Designing an antibody Fv against PurS

The target is phosphoribosylformylglycinamidine synthase subunit PurS from Fructilactobacillus: MYFGRVYVSYKKSVLDPQGEVIKSGLTHMGFEKIESVKQGKYFEIKFAATDMENAKQELVKMIEALLINANTETYRYDLKELGD

The starting Fv follows, numbered sequentially along each chain, with H: and L: marking its heavy and light residues and target residues left unprefixed: VH: DVQLQESGPSLVKPSQTLSLTCSVTGDVIEDDVFSWIRKFPGNRLEYMGYVTYHGVALYNPSLKSRISITRDTSKNQYYLDLNSVTTEDTATYYCANLDKDYWGQGTLVTVSA VL: DIVLTQSPATLSVTPGNSVSLSCRASQSVEYFLHWYQQKSHESPRLLIKFANQLQSGIPSRFSGSGSGTDFTLSINSVETEDFGMYFCQQITQQISTFGGGTKLEIK

A model of the two together, with the target as the first chain:
Amino acid sequence: MYFGRVYVSYKKSVLDPQGEVIKSGLTHMGFEKIESVKQGKYFEIKFAATDMENAKQELVKMIEALLINANTETYRYDLKELGD
Amino acid sequence: DVQLQESGPSLVKPSQTLSLTCSVTGDVIEDDVFSWIRKFPGNRLEYMGYVTYHGVALYNPSLKSRISITRDTSKNQYYLDLNSVTTEDTATYYCANLDKDYWGQGTLVTVSA
Amino acid sequence: DIVLTQSPATLSVTPGNSVSLSCRASQSVEYFLHWYQQKSHESPRLLIKFANQLQSGIPSRFSGSGSGTDFTLSINSVETEDFGMYFCQQITQQISTFGGGTKLEIK
Repeated sequence: MYFGRVYVSYKKSVLDPQGEVIKSGLTHMGFEKIESVKQGKYFEIKFAATDMENAKQELVKMIEALLINANTETYRYDLKELGD
Repeated sequence: DVQLQESGPSLVKPSQTLSLTCSVTGDVIEDDVFSWIRKFPGNRLEYMGYVTYHGVALYNPSLKSRISITRDTSKNQYYLDLNSVTTEDTATYYCANLDKDYWGQGTLVTVSA
Repeated sequence: DIVLTQSPATLSVTPGNSVSLSCRASQSVEYFLHWYQQKSHESPRLLIKFANQLQSGIPSRFSGSGSGTDFTLSINSVETEDFGMYFCQQITQQISTFGGGTKLEIK
């Protein structure tokens, strides 16, 4: 069994209106040295795979097939084999 | 720095498979997505589908049963196969990296008996 | 499917005049809308990203506005090199769609 953590954010080229609203709100609260705020998505996936290489391939397929819009989003992930 | 070039037959008979190759020169990164788009007579554009750097392909539902988009990373080539073509598949076919606005020059494919 | 309806289908204009091209989406696409130009015998060229972001190398006479379902491409003082097809594209879904296009031609 494998445990995947997936971190999704907008691509650098994509304007993030919610991040800008959050930045403005924090600035009004006195946090005036903020360069940027980005809001993203997070997924945890537990799944069966034959080995770590297979687990990486399967996780990438799941992410790119359904968890992101590849036109606007990018991702990073990590994987951990679950012990017995 | 990145160039795309479509190649393949200019004439295909009805019921056959249309097969095109997109040859890419330059560096490809893990965020790159390669799309196939076609332009019909009458200037309508149709987004056909794409393949990711990791080989994950997604297709326009209107073409799902007939289309396959694949890649060969060793050759830096991307392929379009469209099965069971009809004269309505006559179009100029483009490969593209839309995020970076890289397009091939396009190749006209005529489907005719 | 998100349908993009472009109007007018053809727009005739005298060089030097200003024009606006419309793109309407069947449901909200927020700001995830691009504009392309395609001249005869050329590949499409990206003009505007994300409703209003002018691409590098595109003349400042081009601008984009709108969000949600209603979008406008404006060309201030049309030049002879601007004639051709214009397409909008939505990218809110994994499989995007294009509008039907507007042909900009000399009057």

All structures and binding changes here are a computational model's predictions, not observations.

1. Problem: H:L58, in CDR-H2, only grazes the target's helical E64 and A65. What does H:L58I do? Solution: It is superior by the score and becomes the incumbent. Isoleucine packs against A65, its branching probably fitting this surface better. H:Y47 and H:Y50 gain hydrogen bonds to N71 and the A70 backbone, respectively, while L:Q94 loses one to N71.

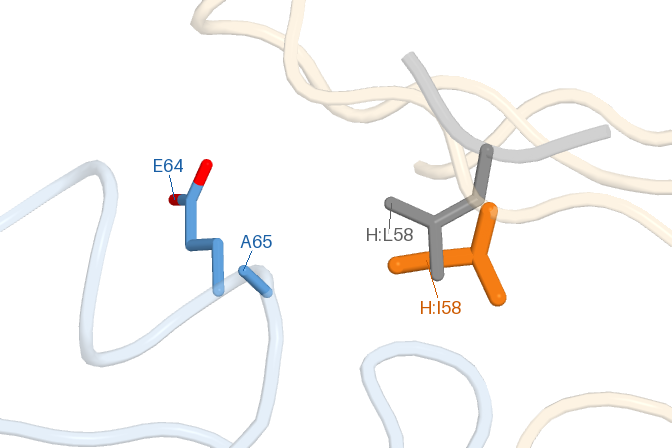
H:L58I beside E64 and A65, with the old side chain gray, the new one orange and target residues blue. The close-ups each come from a single predicted structure, whose polar contacts are dashed; some don't hold up in repeat predictions, and the text doesn't count them.

2. Problem: L:Q94, in CDR-L3, hydrogen-bonds to the A65 and I68 backbones and rests on N69. How does L:Q94R compare? Solution: The score is about level, so the incumbent stays. Arginine keeps the A65 bond and packs on I68 and N69, apparently an even trade.

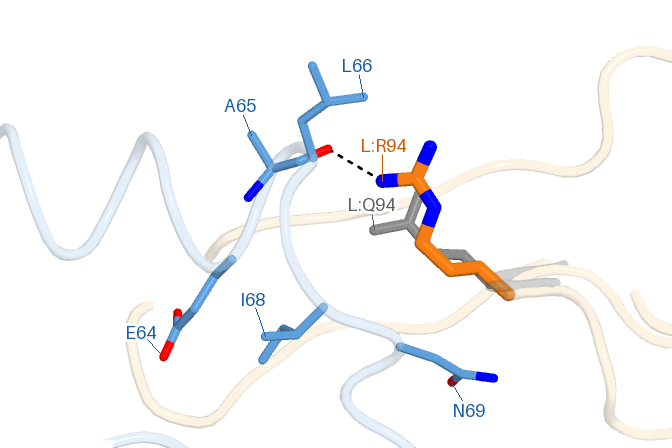
L:Q94R near A65, I68 and N69.

3. Problem: L:Y31, in CDR-L1, lies against P17, and L:F50, in CDR-L2, against V14. What follows from L:Y31R + L:F50Y? Solution: The pair ties with the incumbent and is dropped. Arginine merely brushes L15 and P17, while tyrosine covers V14 and L15, so loss and gain may cancel.

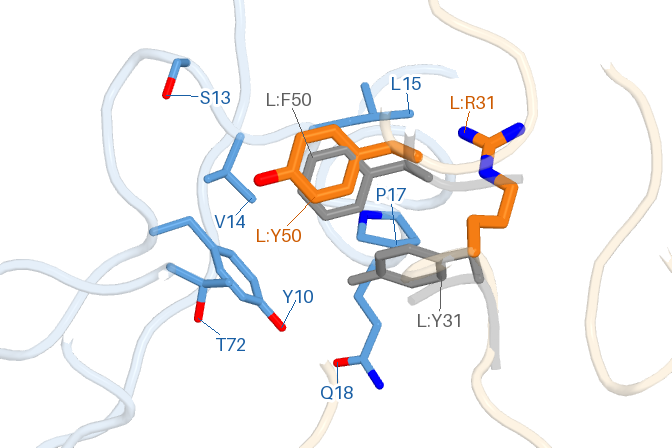
L:Y31R + L:F50Y near V14, L15 and P17.

4. Problem: H:H54, in CDR-H2, packs on V60 and E64 and hydrogen-bonds to E64; L:F50 contacts V14. How does H:H54W + L:F50W fare? Solution: By the score, it is inferior. L:W50 adds S13 and L15 contacts, including a bond to the S13 backbone, but H:W54 lacks the E64 bond and H:V56 leaves A65. Those losses may dominate, though neither mutation is tested alone.

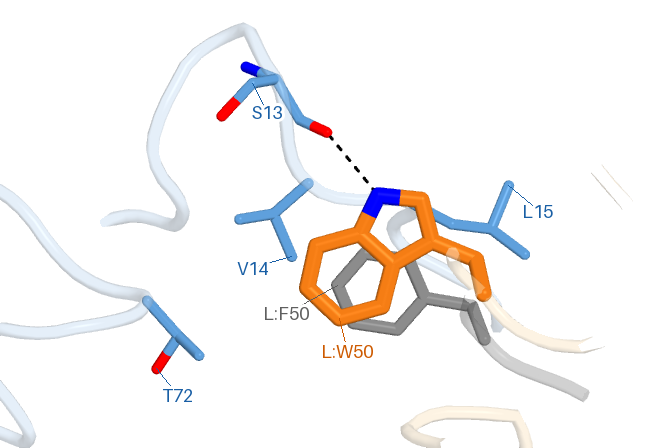
L:F50W near S13, V14 and L15.

5. Problem: H:K100, in CDR-H3, has no steady target contact, and L:Y31 rests on P17. What about H:K100Y + L:Y31I? Solution: Superior by the score, this pair takes over as incumbent. H:Y100 hydrogen-bonds to N71, while L:I31 barely reaches L15 and P17. H:L98 gains A70 and N71 and L:F32 gains V14, though H:D31, H:V33 and H:Y47 lose contacts. Better engagement of the A70–N71 loop may help, but this step cannot divide the credit.

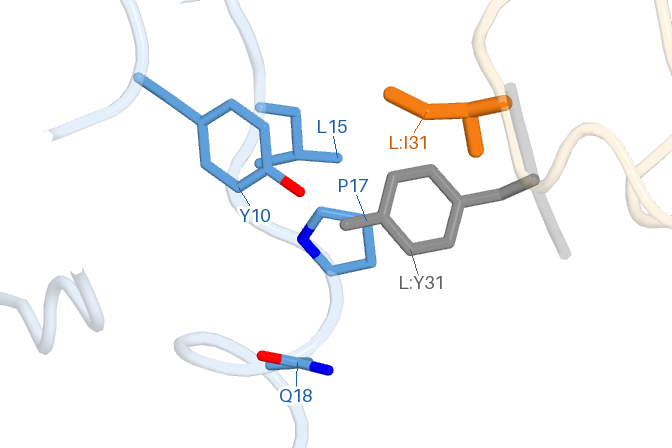
L:Y31I near L15 and P17.

6. Problem: L:T92, in CDR-L3, hydrogen-bonds to N69 through its own backbone. What happens with L:T92A? Solution: The score hardly moves, and threonine stays. Alanine makes the same bond, as expected of a main-chain interaction, although L:I91 slips off T72.

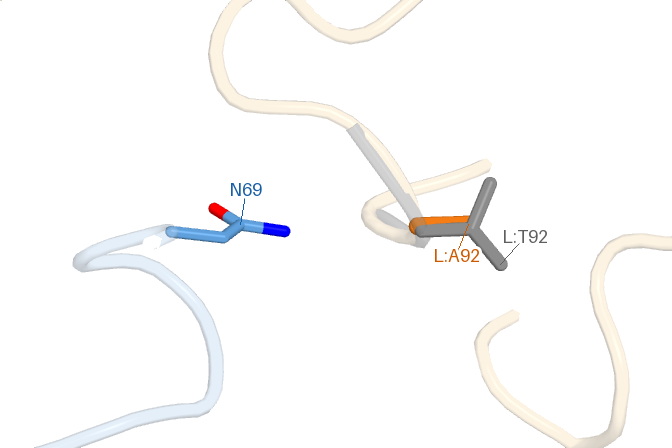
L:T92A beside N69.

7. Problem: L:F32, in CDR-L1, packs against Y10, V14 and T72. Where does L:F32P lead? Solution: The result is far inferior by the score. Proline packs only on L15, and although L:I31 takes over Y10 and T72, the H:D99 salt bridge to K11 and the H:L98 contact with A70 vanish. Removing the aromatic ring and constraining the backbone probably unsettles the wider interface.

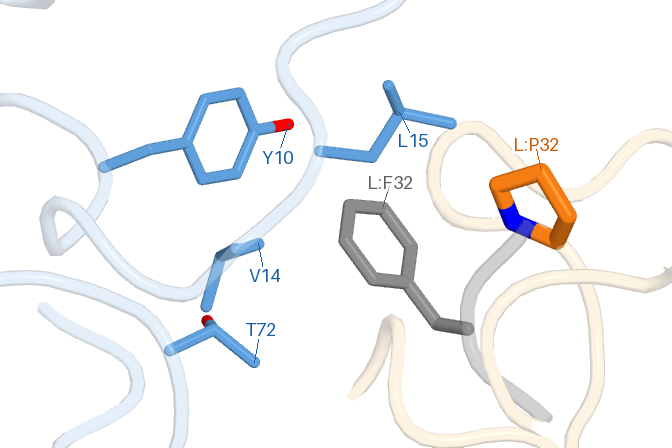
L:F32P among Y10, V14, L15 and T72.

8. Problem: L:T92 and L:Q94 bond through their backbones to N69 and N71, respectively, and L:Q94 also bonds to the A65 and I68 backbones. What does L:T92Y + L:Q94K bring? Solution: It proves inferior by the score. Lysine misses the I68 bond, L:Q93 loses its N71 bond, and L:I91 leaves T72. New S13 contacts apparently cannot compensate, and either mutation could be responsible.

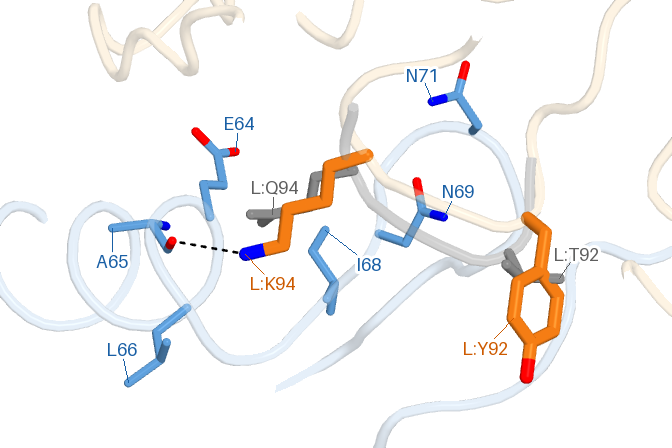
L:T92Y + L:Q94K near A65, I68, N69 and N71.

9. Problem: H:I29, in CDR-H1, makes no lasting target contact. Does H:I29D matter? Solution: The two designs score alike, and the incumbent remains. Aspartate also stays clear of the target, which probably explains the tie, though L:Q93 gains a backbone bond to N69.

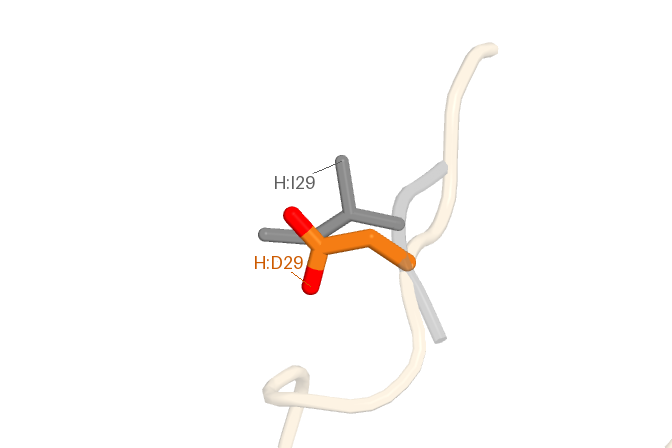
H:I29D, with no target residue close enough to draw.

10. Problem: H:Y100 hydrogen-bonds to N71. How does H:Y100R compare? Solution: The score rates it inferior. Arginine finds no steady partner, H:L98 loses A70 and N71, and L:F32 loses T72, despite some gains elsewhere. Like the original lysine, a flexible cation seems poorly suited to holding N71.

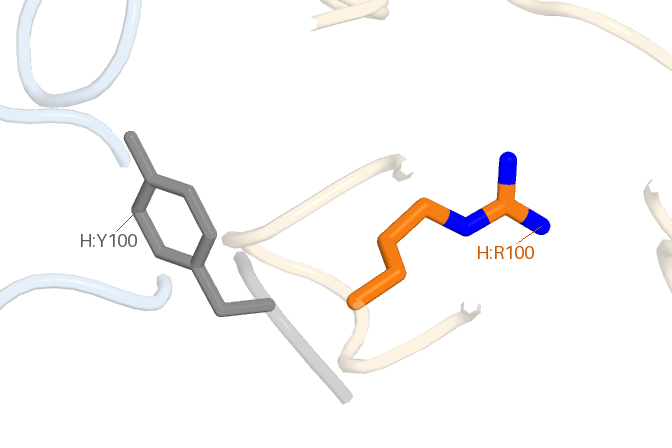
H:Y100R, with the old binder laid onto the new pose and no target residue close enough to draw.

11. Problem: H:V33, in CDR-H1, has no steady contact in the incumbent. What comes of H:V33A? Solution: A new incumbent emerges, superior by the score. Alanine has no steady contact either, but H:Y100 now packs on N71 in place of H:L98. The smaller residue may let CDR-H3 settle, though the contacts do not clearly explain the gain.

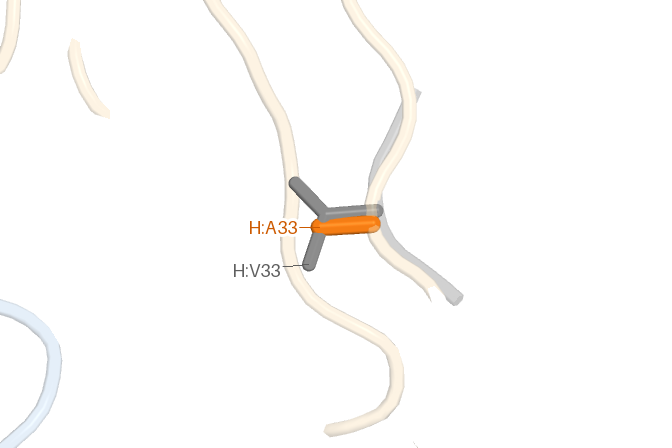
H:V33A, with no target residue close enough to draw.

12. Problem: L:I91, in CDR-L3, packs on N71 and T72, and its backbone bonds to N69. What is the effect of L:I91V? Solution: The score is essentially unchanged, so isoleucine stays. Valine keeps N69 and N71 but loses T72, suggesting that this last contact is dispensable.

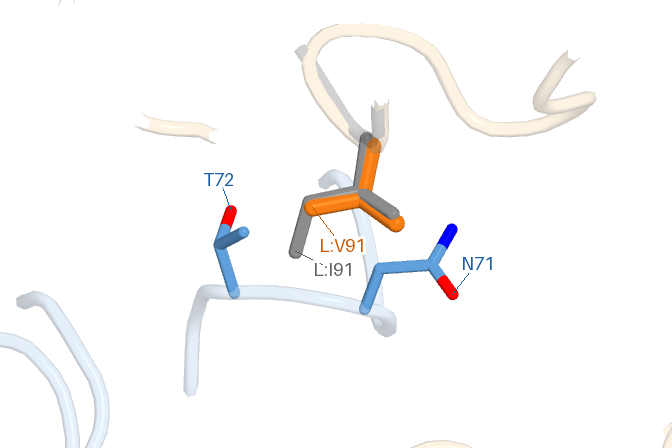
L:I91V beside N71 and T72.

13. Problem: H:V56, in CDR-H2, sits against K61, E64 and A65. How does H:V56R fare? Solution: By the score, it is far inferior. Arginine retains only E64 packing, with no salt bridge, and H:I58 loses A65. A long cation probably fits this helix face badly, especially beside the positive K61.

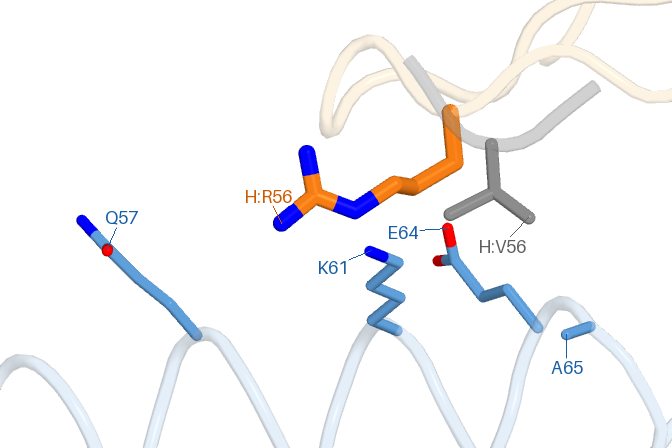
H:V56R near K61, E64 and A65.

14. Problem: H:Y100 now both packs on N71 and hydrogen-bonds to it. What does H:Y100F change? Solution: Phenylalanine is inferior by the score. Its ring scarcely meets N71, and L:Q94 stops packing on N69. Since only a hydroxyl is removed, its hydrogen bond likely holds the ring in place.

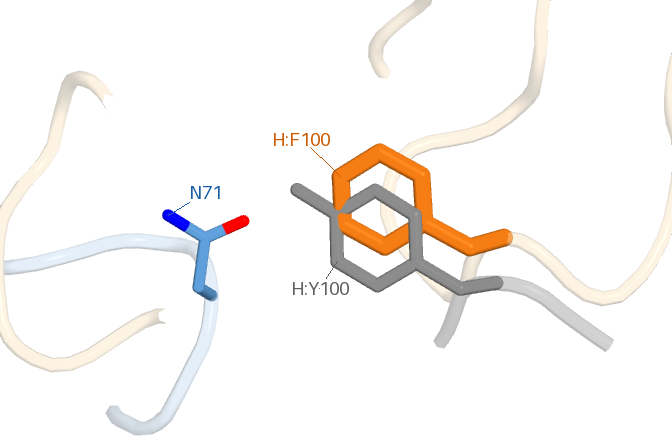
H:Y100F beside N71.

15. Problem: H:L98, in CDR-H3, rests on A70. What results from H:L98A? Solution: The mutant comes out inferior by the score. Alanine only skims K11, A70 and N71, and L:I91 loses N71. The methyl group seems too small to fill the space, even though H:Y50 gains a bond to the A70 backbone.

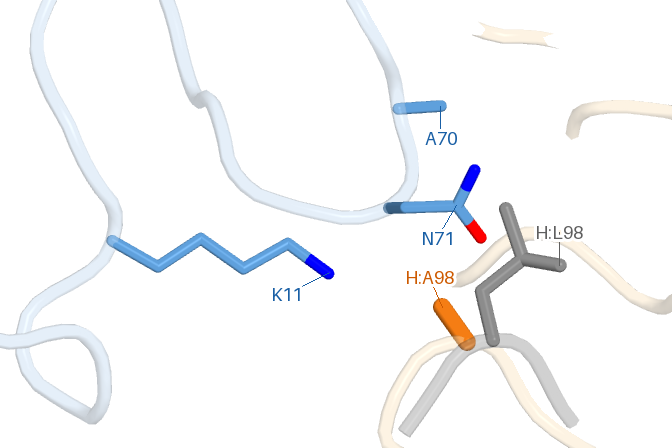
H:L98A near K11, A70 and N71.

16. Problem: L:F50 contacts V14, while L:I91 packs on N71 and T72 and bonds to N69. How does L:F50I + L:I91S rank? Solution: It is inferior to the incumbent by the score. Only T72 packing disappears, a loss tolerated in step 12, so the contacts leave this unexplained. Reduced nonpolar surface at either position could contribute.

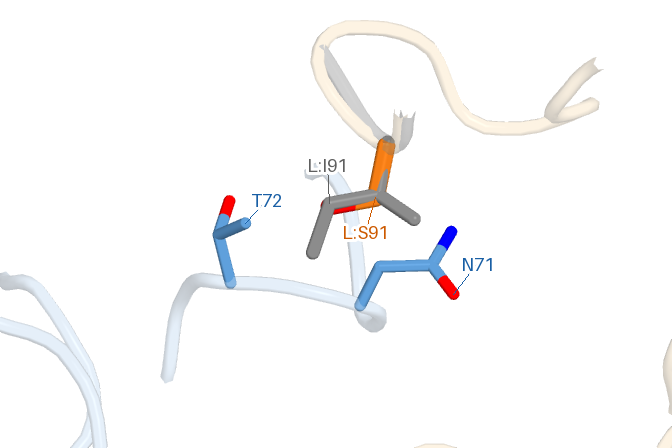
L:I91S beside N71 and T72.

17. Problem: H:L98 packs on A70, next to the H:D99 salt bridge with K11. What does H:L98F do? Solution: The score marks it as far inferior. Phenylalanine reaches both A70 and N71, but the salt bridge breaks, H:Y100 stops packing on N71, and L:Q94 comes off N69. The ring probably crowds its neighbors; with step 15, this suggests a leucine-sized space.

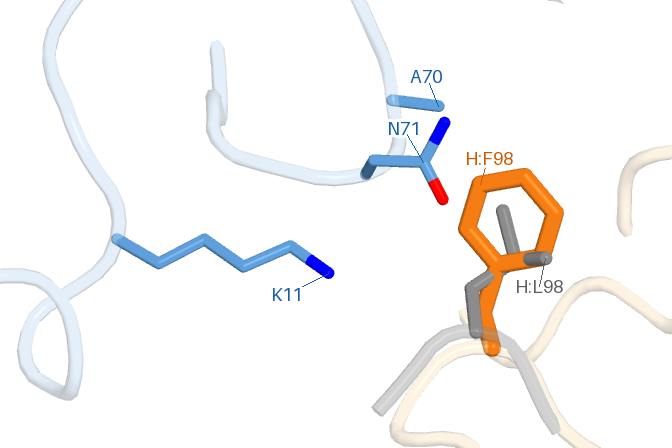
H:L98F near K11, A70 and N71.

18. Problem: H:T52, in CDR-H2, packs on E64 and hydrogen-bonds to it. What follows from H:T52R? Solution: This mutation is far inferior by the score. Arginine forms a salt bridge with E64, yet H:H54 loses V60, and both H:V56 and L:Q94 lose A65. Its bulk probably shifts the binder along the helix, costing more than the charge pair returns.

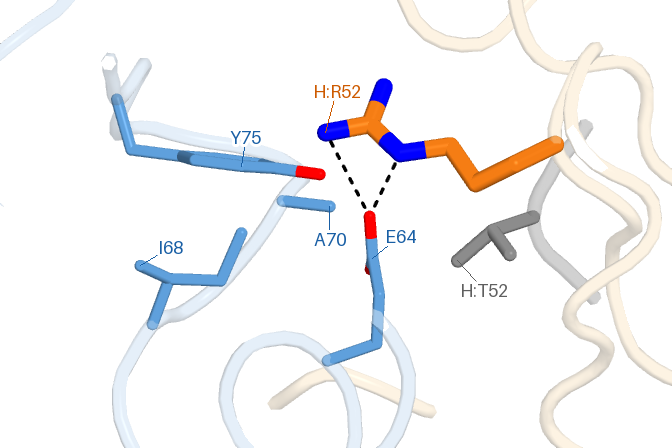
H:T52R near E64, I68, A70 and Y75.

The best design is the incumbent from step 11, carrying H:V33A + H:L58I + H:K100Y + L:Y31I. It is far superior to the start by the score, and its interface is predicted with moderate confidence.

Its sequence is: VH: DVQLQESGPSLVKPSQTLSLTCSVTGDVIEDDAFSWIRKFPGNRLEYMGYVTYHGVAIYNPSLKSRISITRDTSKNQYYLDLNSVTTEDTATYYCANLDYDYWGQGTLVTVSA VL: DIVLTQSPATLSVTPGNSVSLSCRASQSVEIFLHWYQQKSHESPRLLIKFANQLQSGIPSRFSGSGSGTDFTLSINSVETEDFGMYFCQQITQQISTFGGGTKLEIK

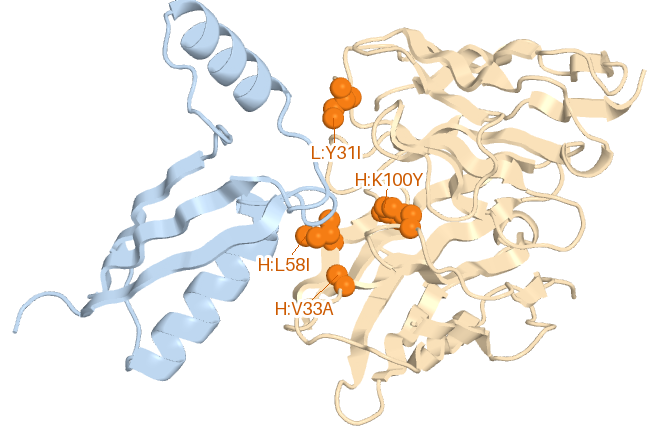
The final complex, with the target pale blue, the binder pale orange and side chains that differ from the start as orange spheres.

What does PurS want from a binder? Along the V60–A65 helix, the predictions favor compact branched hydrophobes at H:56 and H:58, with modest hydrogen-bonding residues, H:T52 and H:H54, facing E64. At the N69–T72 loop they favor leucine at H:98, tyrosine with its hydroxyl at H:100, and backbone hydrogen bonds from L:91 through L:94. Nearby, alanine is preferred to valine at H:33.

The favored design also keeps H:D99 paired with K11 and the aromatic L:F32 against Y10, V14 and T72. The model tolerates alanine at L:92, valine at L:91, arginine at L:94 and aspartate at H:29. It disfavors arginine at H:52, H:56 or H:100, proline at L:32, and either alanine or phenylalanine at H:98. Here, a new contact is predicted to be worth little if it displaces those around it.